The target is large ribosomal subunit protein bL17 from the Terrabacteria group.

Target sequence: MRHQKARHLLGKPADQRKALLRSLTTELLRHEKITTTEARAKAVQSWAEKMVTLAKRGDLHARRQAAAYILDPEVVKKLFNETVTRFTERTGGYTQIVKIAPRMGDGAPMAVIQLL

Starting antibody Fv, numbered sequentially along each chain: VH: QVQLVQSGAEVKKPGSSVKVSCKASGYTSDKRFISWVRQAPGQGLEWMGRIFTKYGYTNYAQKFQGRVTITADKSTSTAYMELSSLRSEDTAVYYCAREKRSESGSRAMAYWGQGTTVTVSS VL: QSVLTQPPSASGTPGQRVTISCSGSSSNDGLDDVNWYQQLPGTAPKLLIYDDNKRPRGVPDRFSGSKSGTSASLAISGLQSEDEADYYCAALDTPLKAWVFGGGIKLTVL

Predicted structure:
Amino acid sequence: MRHQKARHLLGKPADQRKALLRSLTTELLRHEKITTTEARAKAVQSWAEKMVTLAKRGDLHARRQAAAYILDPEVVKKLFNETVTRFTERTGGYTQIVKIAPRMGDGAPMAVIQLL
Amino acid sequence: QVQLVQSGAEVKKPGSSVKVSCKASGYTSDKRFISWVRQAPGQGLEWMGRIFTKYGYTNYAQKFQGRVTITADKSTSTAYMELSSLRSEDTAVYYCAREKRSESGSRAMAYWGQGTTVTVSS
Amino acid sequence: QSVLTQPPSASGTPGQRVTISCSGSSSNDGLDDVNWYQQLPGTAPKLLIYDDNKRPRGVPDRFSGSKSGTSASLAISGLQSEDEADYYCAALDTPLKAWVFGGGIKLTVL
């Protein structure tokens, strides 16, 4: 009899990772700065910069795409009404990742990711 | 309580420029837009542009693009609006307004200056 | 660019309820995040309503906002003589990143 690993009991890892990335991306856009593991920061960076690119377009299709990913409608409003204005003259590089001390306990590489 | 105090009235000749100042006082954050809105005599409100004071980024109404420059000096909590190549149609009251901010970002022009009358005449 | 349309004038008598309209589009399914400003004669505009229906502190609850589709409304109940003013709706055009005002409506209190 095969014993199931704890991962199966908690659901599919890919689904959990996708939900976490959506949540972290939403919180980055809300607070403009978050602390997480270095690996998560790099994944969030990709998504956050996609969301800024959508807001730079600002049209109906772009807003629908952003609303489909970002968990909070108020964060979508902030992105399209305010946040995008700082990036009008740029064509990328909207975020910065700064490494910090590893996490106590498990030593995970940690980073701060922030909007520029 | 936030207060916005604008520079005094100005009389200008066509072809010249005007620079209006807007000083903020009270408890303020630099994570705010300052908008500029004008109103010609007997006319409605016309949005000209805004600056996000923390980063200095601007948006301008299409009508004023190329003639308006909005700047801010964080050390004095003062925003400036400069309008160039003045014409008689630019005769108006010019207002600055600080935008209200929530978790959803900027929402509305909640705090207004007293207005600055600019008259453009020969 | 978005265009917000208001009738040029409205009137009422003290104690009545008056509704002031604004129509146009600023979002994918109509008019959204509408602000209302009151301008008394010779003064700067004052924010009355933001986010369609929210009142800033100090604005009496007899002022209320609503929206439906491409239309927004400001209602003033218990009309008072000091409510005689110009009223503007406004919304943000997100593709152009620009605030847009309606043409304004002159409210007369008879």

All structures and binding changes here are computed, not measured.

The first candidate is heavy R107Y, in CDR-H3, where the arginine sits near the like charge of target K77. Compared with the start, our initial reference, the swap is predicted to be helpful. The tyrosine rests against target N81 and hydrogen bonds to target E82, probably trading repulsion for a useful contact, though the whole pose also shifts. This becomes the reference.

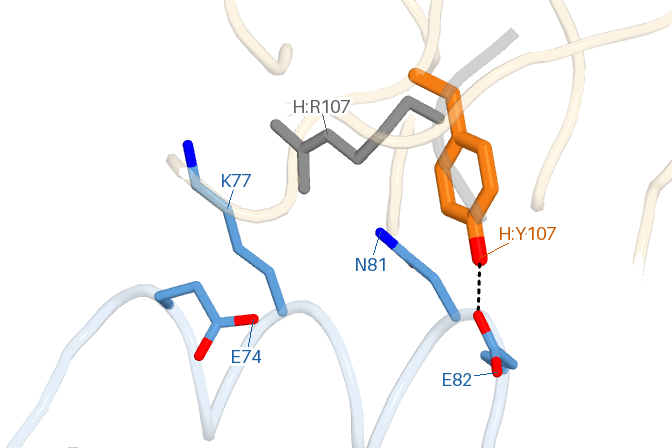
Heavy R107Y with target E74, K77, N81 and E82, showing the old side chain in gray, the new in orange and the target in blue. Here and below, any dashes link polar atoms that lie close in one sampled model; the description keeps to bonds found in a majority of the models.

Next is heavy Y55N/R101W. Heavy Y55 lies against target T85 and R86, while heavy R101 forms salt bridges with target E74 and E82 and touches the like-charged K78. The pair is predicted to be very harmful and is dropped. No reliable pose emerges, so lost ring packing and lost charge pairing are both possible causes.

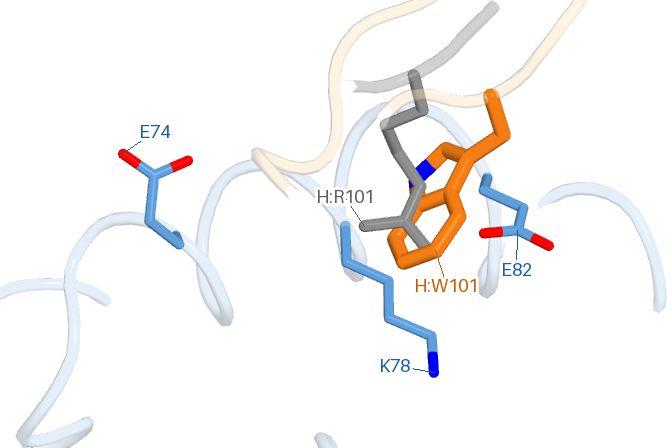
Heavy R101W with target E74, K78 and E82.

Light L92Y changes a CDR-L3 leucine that only grazes target N81. It is predicted to be very harmful, and the leucine stays. The binder cannot be placed with confidence. Perhaps the larger ring fits poorly among the neighbors it has in this reference.

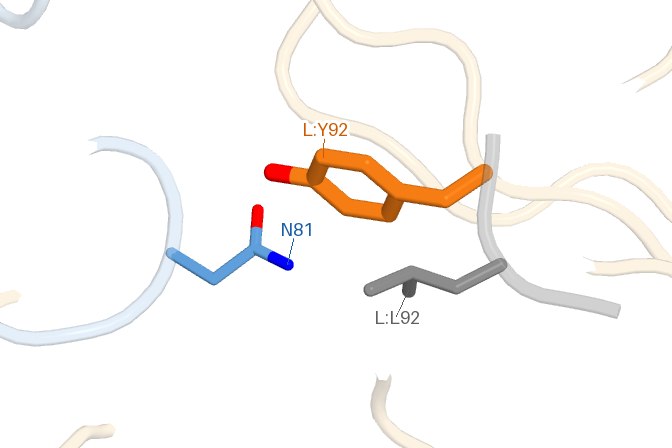
Light L92Y with target N81.

Heavy Y57Q replaces a CDR-H2 ring that lies against target T85 and T88. This swap is predicted to be strongly harmful and is set aside. Without a dependable pose, it is unclear whether the trouble is losing the ring or introducing a flexible polar amide.

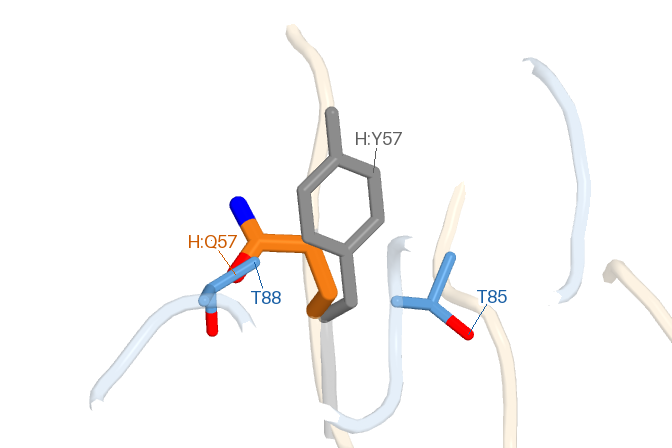
Heavy Y57Q laid onto the reference pose, with target T85 and T88.

Heavy Y57A/light T94Y removes the same ring and also replaces a CDR-L3 threonine touching target R63. The combination is predicted to be very helpful and becomes the reference. Light Y94 spreads across target G58, R63, F80 and N81, hydrogen bonding to N81, while heavy A57 still reaches target T85. The broad new aromatic contact is a plausible cause, although neither swap is tested alone. Evidently heavy 57 can do without a ring in this setting.

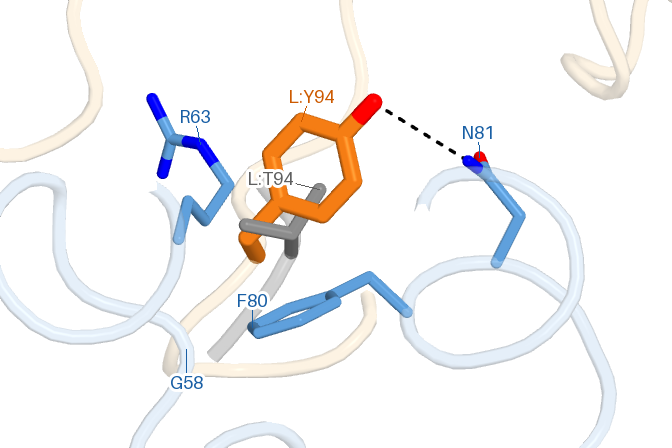
Light T94Y with target G58, R63, F80 and N81, the old binder laid onto the new pose.

In heavy R101N/light L92Y, the outgoing arginine pairs with target E82 and the leucine touches target N81. This candidate is predicted to be helpful, so both swaps carry forward. Heavy N101 has no lasting contact, and light Y92 stays against target N81. Heavy R50 gains a hydrogen bond to that asparagine as light Y94 loses its own, and heavy Y107 settles against target K77 and K78. Since light L92Y fares badly alone in an earlier reference, its effect seems to depend on the residues around it.

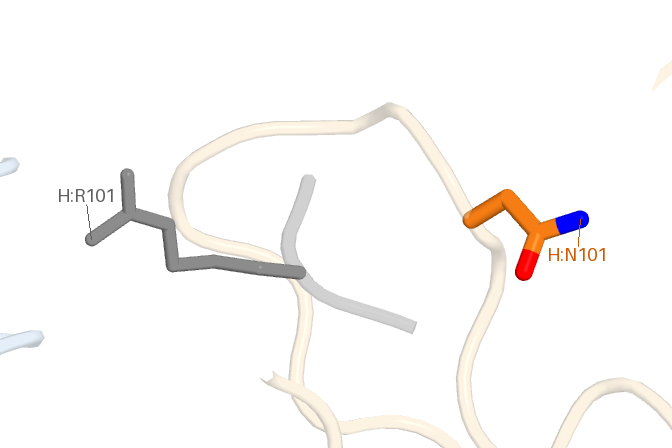
Heavy R101N, the old binder laid onto the new pose, with no target residue near enough to draw.

Heavy N59R/Y107R alters an asparagine that just brushes target T85 and the tyrosine that covers target K77, K78, N81 and E82, with a hydrogen bond to E82. It is predicted to be very harmful and is rejected. There is no trustworthy pose, but returning a positive charge to the target's lysines is a likely liability, and heavy R59 may add to it.

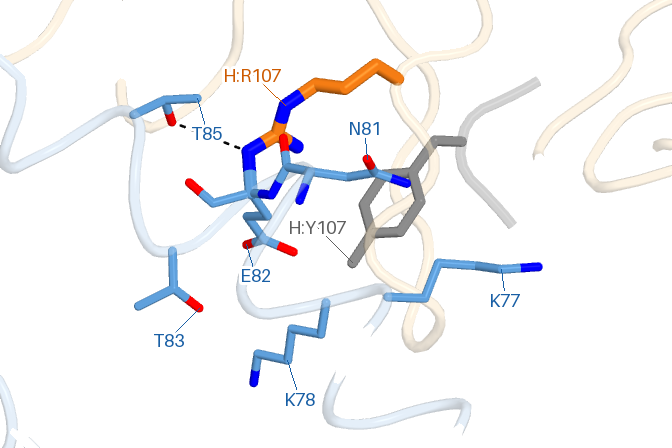
Heavy Y107R with target K77, K78, N81, E82, T83 and T85.

Light D29I swaps a CDR-L1 aspartate resting against target L60. The change is predicted to be strongly harmful, so the aspartate remains. The isoleucine finds no steady partner, light D32 switches its salt bridge from target R63 to K77, and light Y94 loses target G58. The aspartate may help hold the loop in a useful arrangement.

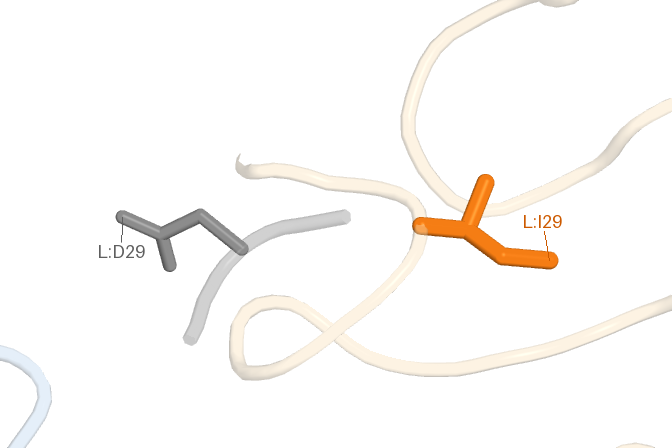
Light D29I, the old binder laid onto the new pose, with no target residue near enough to draw.

Heavy Y55F takes the hydroxyl off a tyrosine that hydrogen bonds to target E32 and R86 and leans on R86. It is predicted to be harmful and is not kept. Phenylalanine preserves the packing but cannot make those bonds, which suggests the hydroxyl itself matters.

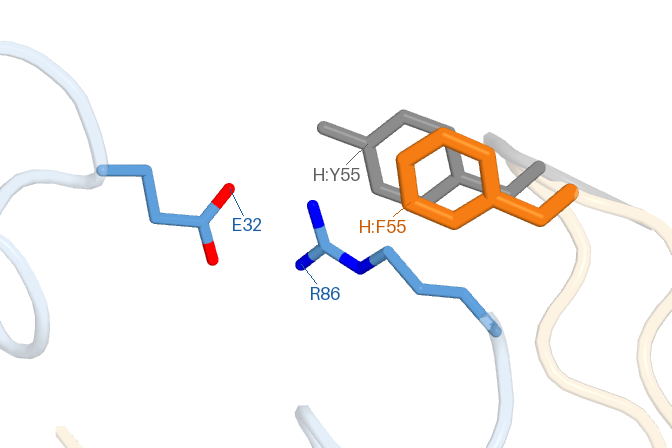
Heavy Y55F with target E32 and R86.

Heavy G105Y/light Y94F changes a glycine whose backbone hydrogen bonds to target K77, plus the tyrosine over target G58, R63, F80 and N81. Together they are predicted to be harmful, and the reference stands. Heavy Y105 meets target E74 and K78, while light F94 touches target G58, L60 and R63 but leaves F80 and N81. Either the repositioned ring or the missing backbone bond could be responsible.

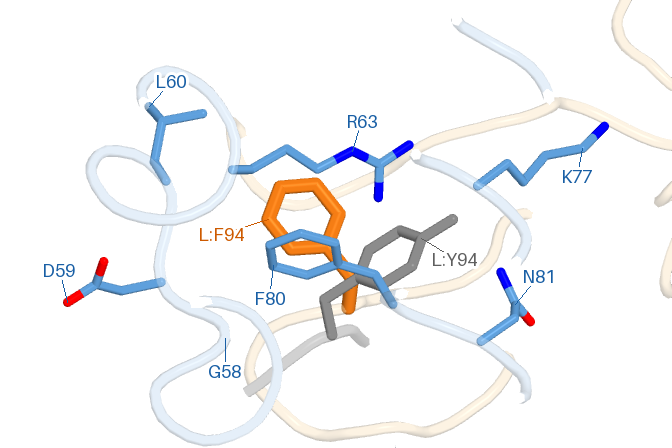
Light Y94F with target G58, D59, L60, R63, K77, F80 and N81.

Light N28Q/K97D involves an asparagine with no regular target contact and a lysine that lies against target K56 and V84 and hydrogen bonds to the backbone of A55 and K56. This candidate is predicted to be very harmful and is discarded. Its pose is uncertain, but aspartate is short and cannot donate hydrogen bonds to backbone carbonyls, making light K97D the likelier cause.

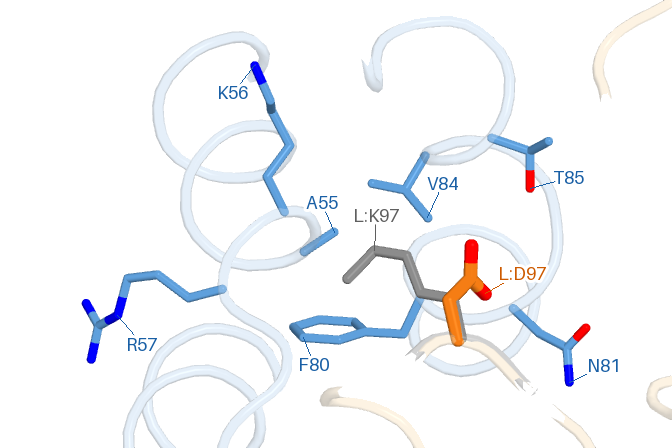
Light K97D laid onto the reference pose, with target residues including A55, K56 and V84.

Heavy F52S removes a CDR-H2 ring next to target E82. The swap is predicted to be harmless but brings no clear gain, so the reference is unchanged. The serine makes no stable contact, and heavy F33 loses touch with target T85. That packing apparently contributes little here.

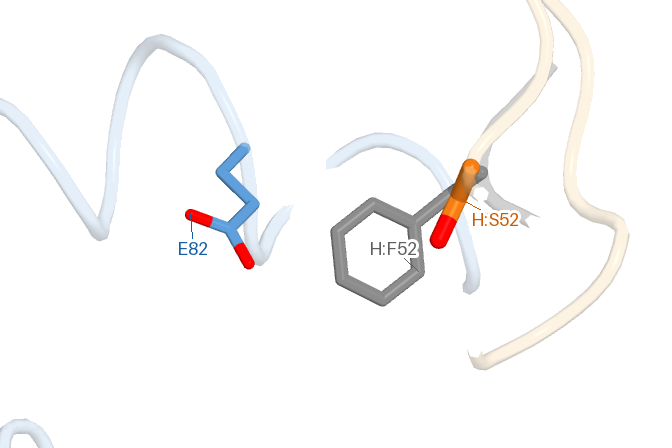
Heavy F52S with target E82.

Now take heavy R32S/F33G/N101R with light D33E. Heavy R32 and N101 have no steady partners, heavy F33 touches target E82 and T85, and light D33 forms a salt bridge with target K77. The set is predicted to be helpful and becomes the reference. Heavy S32 hydrogen bonds to target E82, and heavy G33 sits out of contact. Heavy R101 returns in a different role, bonding to the backbone of target E74 and lying along K78. Light E33 touches target K77 without the salt bridge. Smaller CDR-H1 residues may let that loop approach the target helix differently, but no single swap can take the credit.

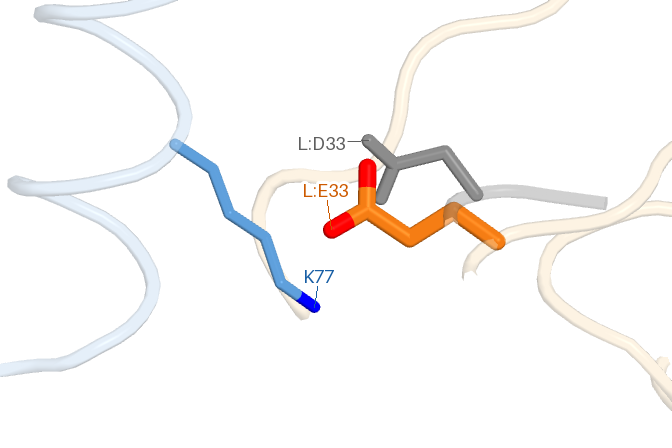
Light D33E with target K77.

Heavy S32H/light Y92Q replaces the serine bonded to target E82 and the ring against target N81. It is predicted to be harmful and goes no further. The histidine loses the contact, and although light Q92 hydrogen bonds to target N81, heavy R50 stops doing so. Heavy R101 also releases the backbone of target E74. The new polar contacts probably fail to repay those losses.

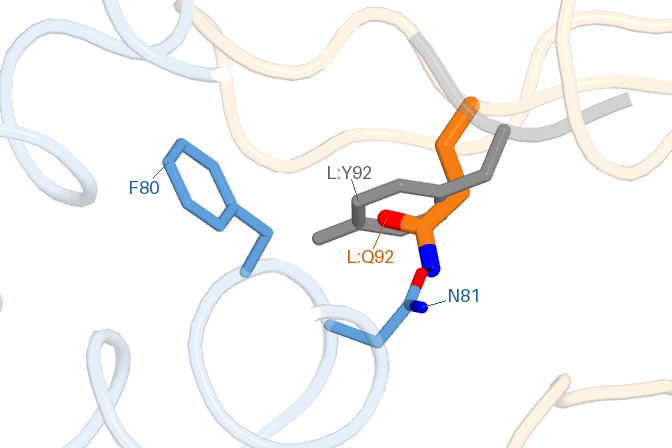
Light Y92Q with target F80 and N81.

Another candidate joins heavy F52D/Y107I to light Y92W/P95S. In the reference, heavy F52 touches target E82 and T85, heavy Y107 covers target K78, N81 and E82, light Y92 meets target N81, and light P95 rests on target G58 and D59. The set is predicted to be very harmful and is dropped. No reliable pose is available to explain it, though losing the heavy Y107 hydrogen bond and placing an acid beside target E82 are reasonable suspects.

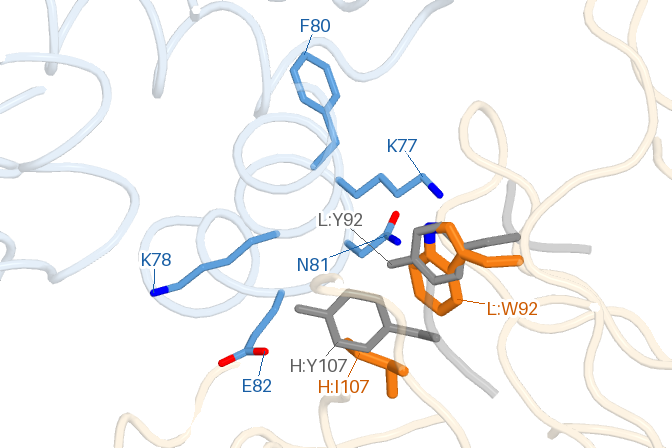
Heavy Y107I and light Y92W with target K77, K78, F80, N81 and E82.

Light E33S/Y94E changes the glutamate against target K77 and the tyrosine spanning target G58, R63, F80 and N81. The pair is predicted to be strongly harmful, and neither swap is kept. The pose is unresolved, but glutamate probably cannot replace the ring's broad surface, even with target R63 nearby. The shorter serine may cost something too.

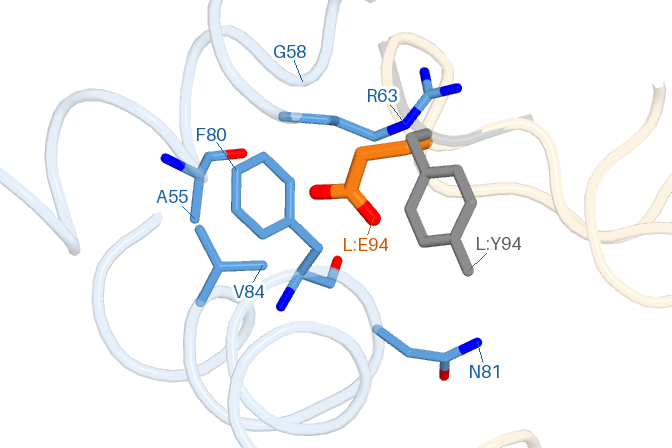
Light Y94E laid onto the reference pose, with target A55, G58, R63, F80, N81 and V84.

The best design in the series carries heavy R32S/F33G/Y57A/R107Y and light D33E/L92Y/T94Y, with heavy 101 back at its starting arginine. It is predicted to bind far better than the start, and its interface is modelled with confidence.

Its sequence: VH: QVQLVQSGAEVKKPGSSVKVSCKASGYTSDKSGISWVRQAPGQGLEWMGRIFTKYGATNYAQKFQGRVTITADKSTSTAYMELSSLRSEDTAVYYCAREKRSESGSYAMAYWGQGTTVTVSS VL: QSVLTQPPSASGTPGQRVTISCSGSSSNDGLDEVNWYQQLPGTAPKLLIYDDNKRPRGVPDRFSGSKSGTSASLAISGLQSEDEADYYCAAYDYPLKAWVFGGGIKLTVL

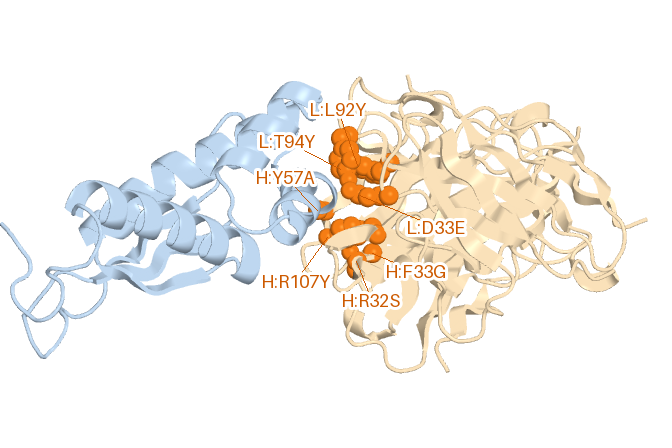
The whole final complex, with the target pale blue, the binder pale orange and side chains that differ from the start as orange spheres.

For this target, the predictions favor tyrosines gathered around the helix bearing K77, K78, N81 and E82. Heavy Y107 combines packing with a hydrogen bond to target E82, and light Y94 links target F80 and N81 to G58 and R63. Tyrosine at light 92 is favored only in the company of other swaps. Around that center, the preferred polar anchors are the heavy Y55 hydroxyl near target E32, light D29 beside target L60 and R63, and probably light K97 against the backbone of target A55 and K56. Small residues are accommodated at heavy 32, 33, 52 and 57, and the choice at heavy 101 appears to depend on context.

The predictions argue against arginine at heavy 107 beside the target's lysines, glutamine at heavy 57, phenylalanine at heavy 55 and isoleucine at light 29. Acids at light 94 and 97 also look best avoided, although that evidence comes only from combined swaps.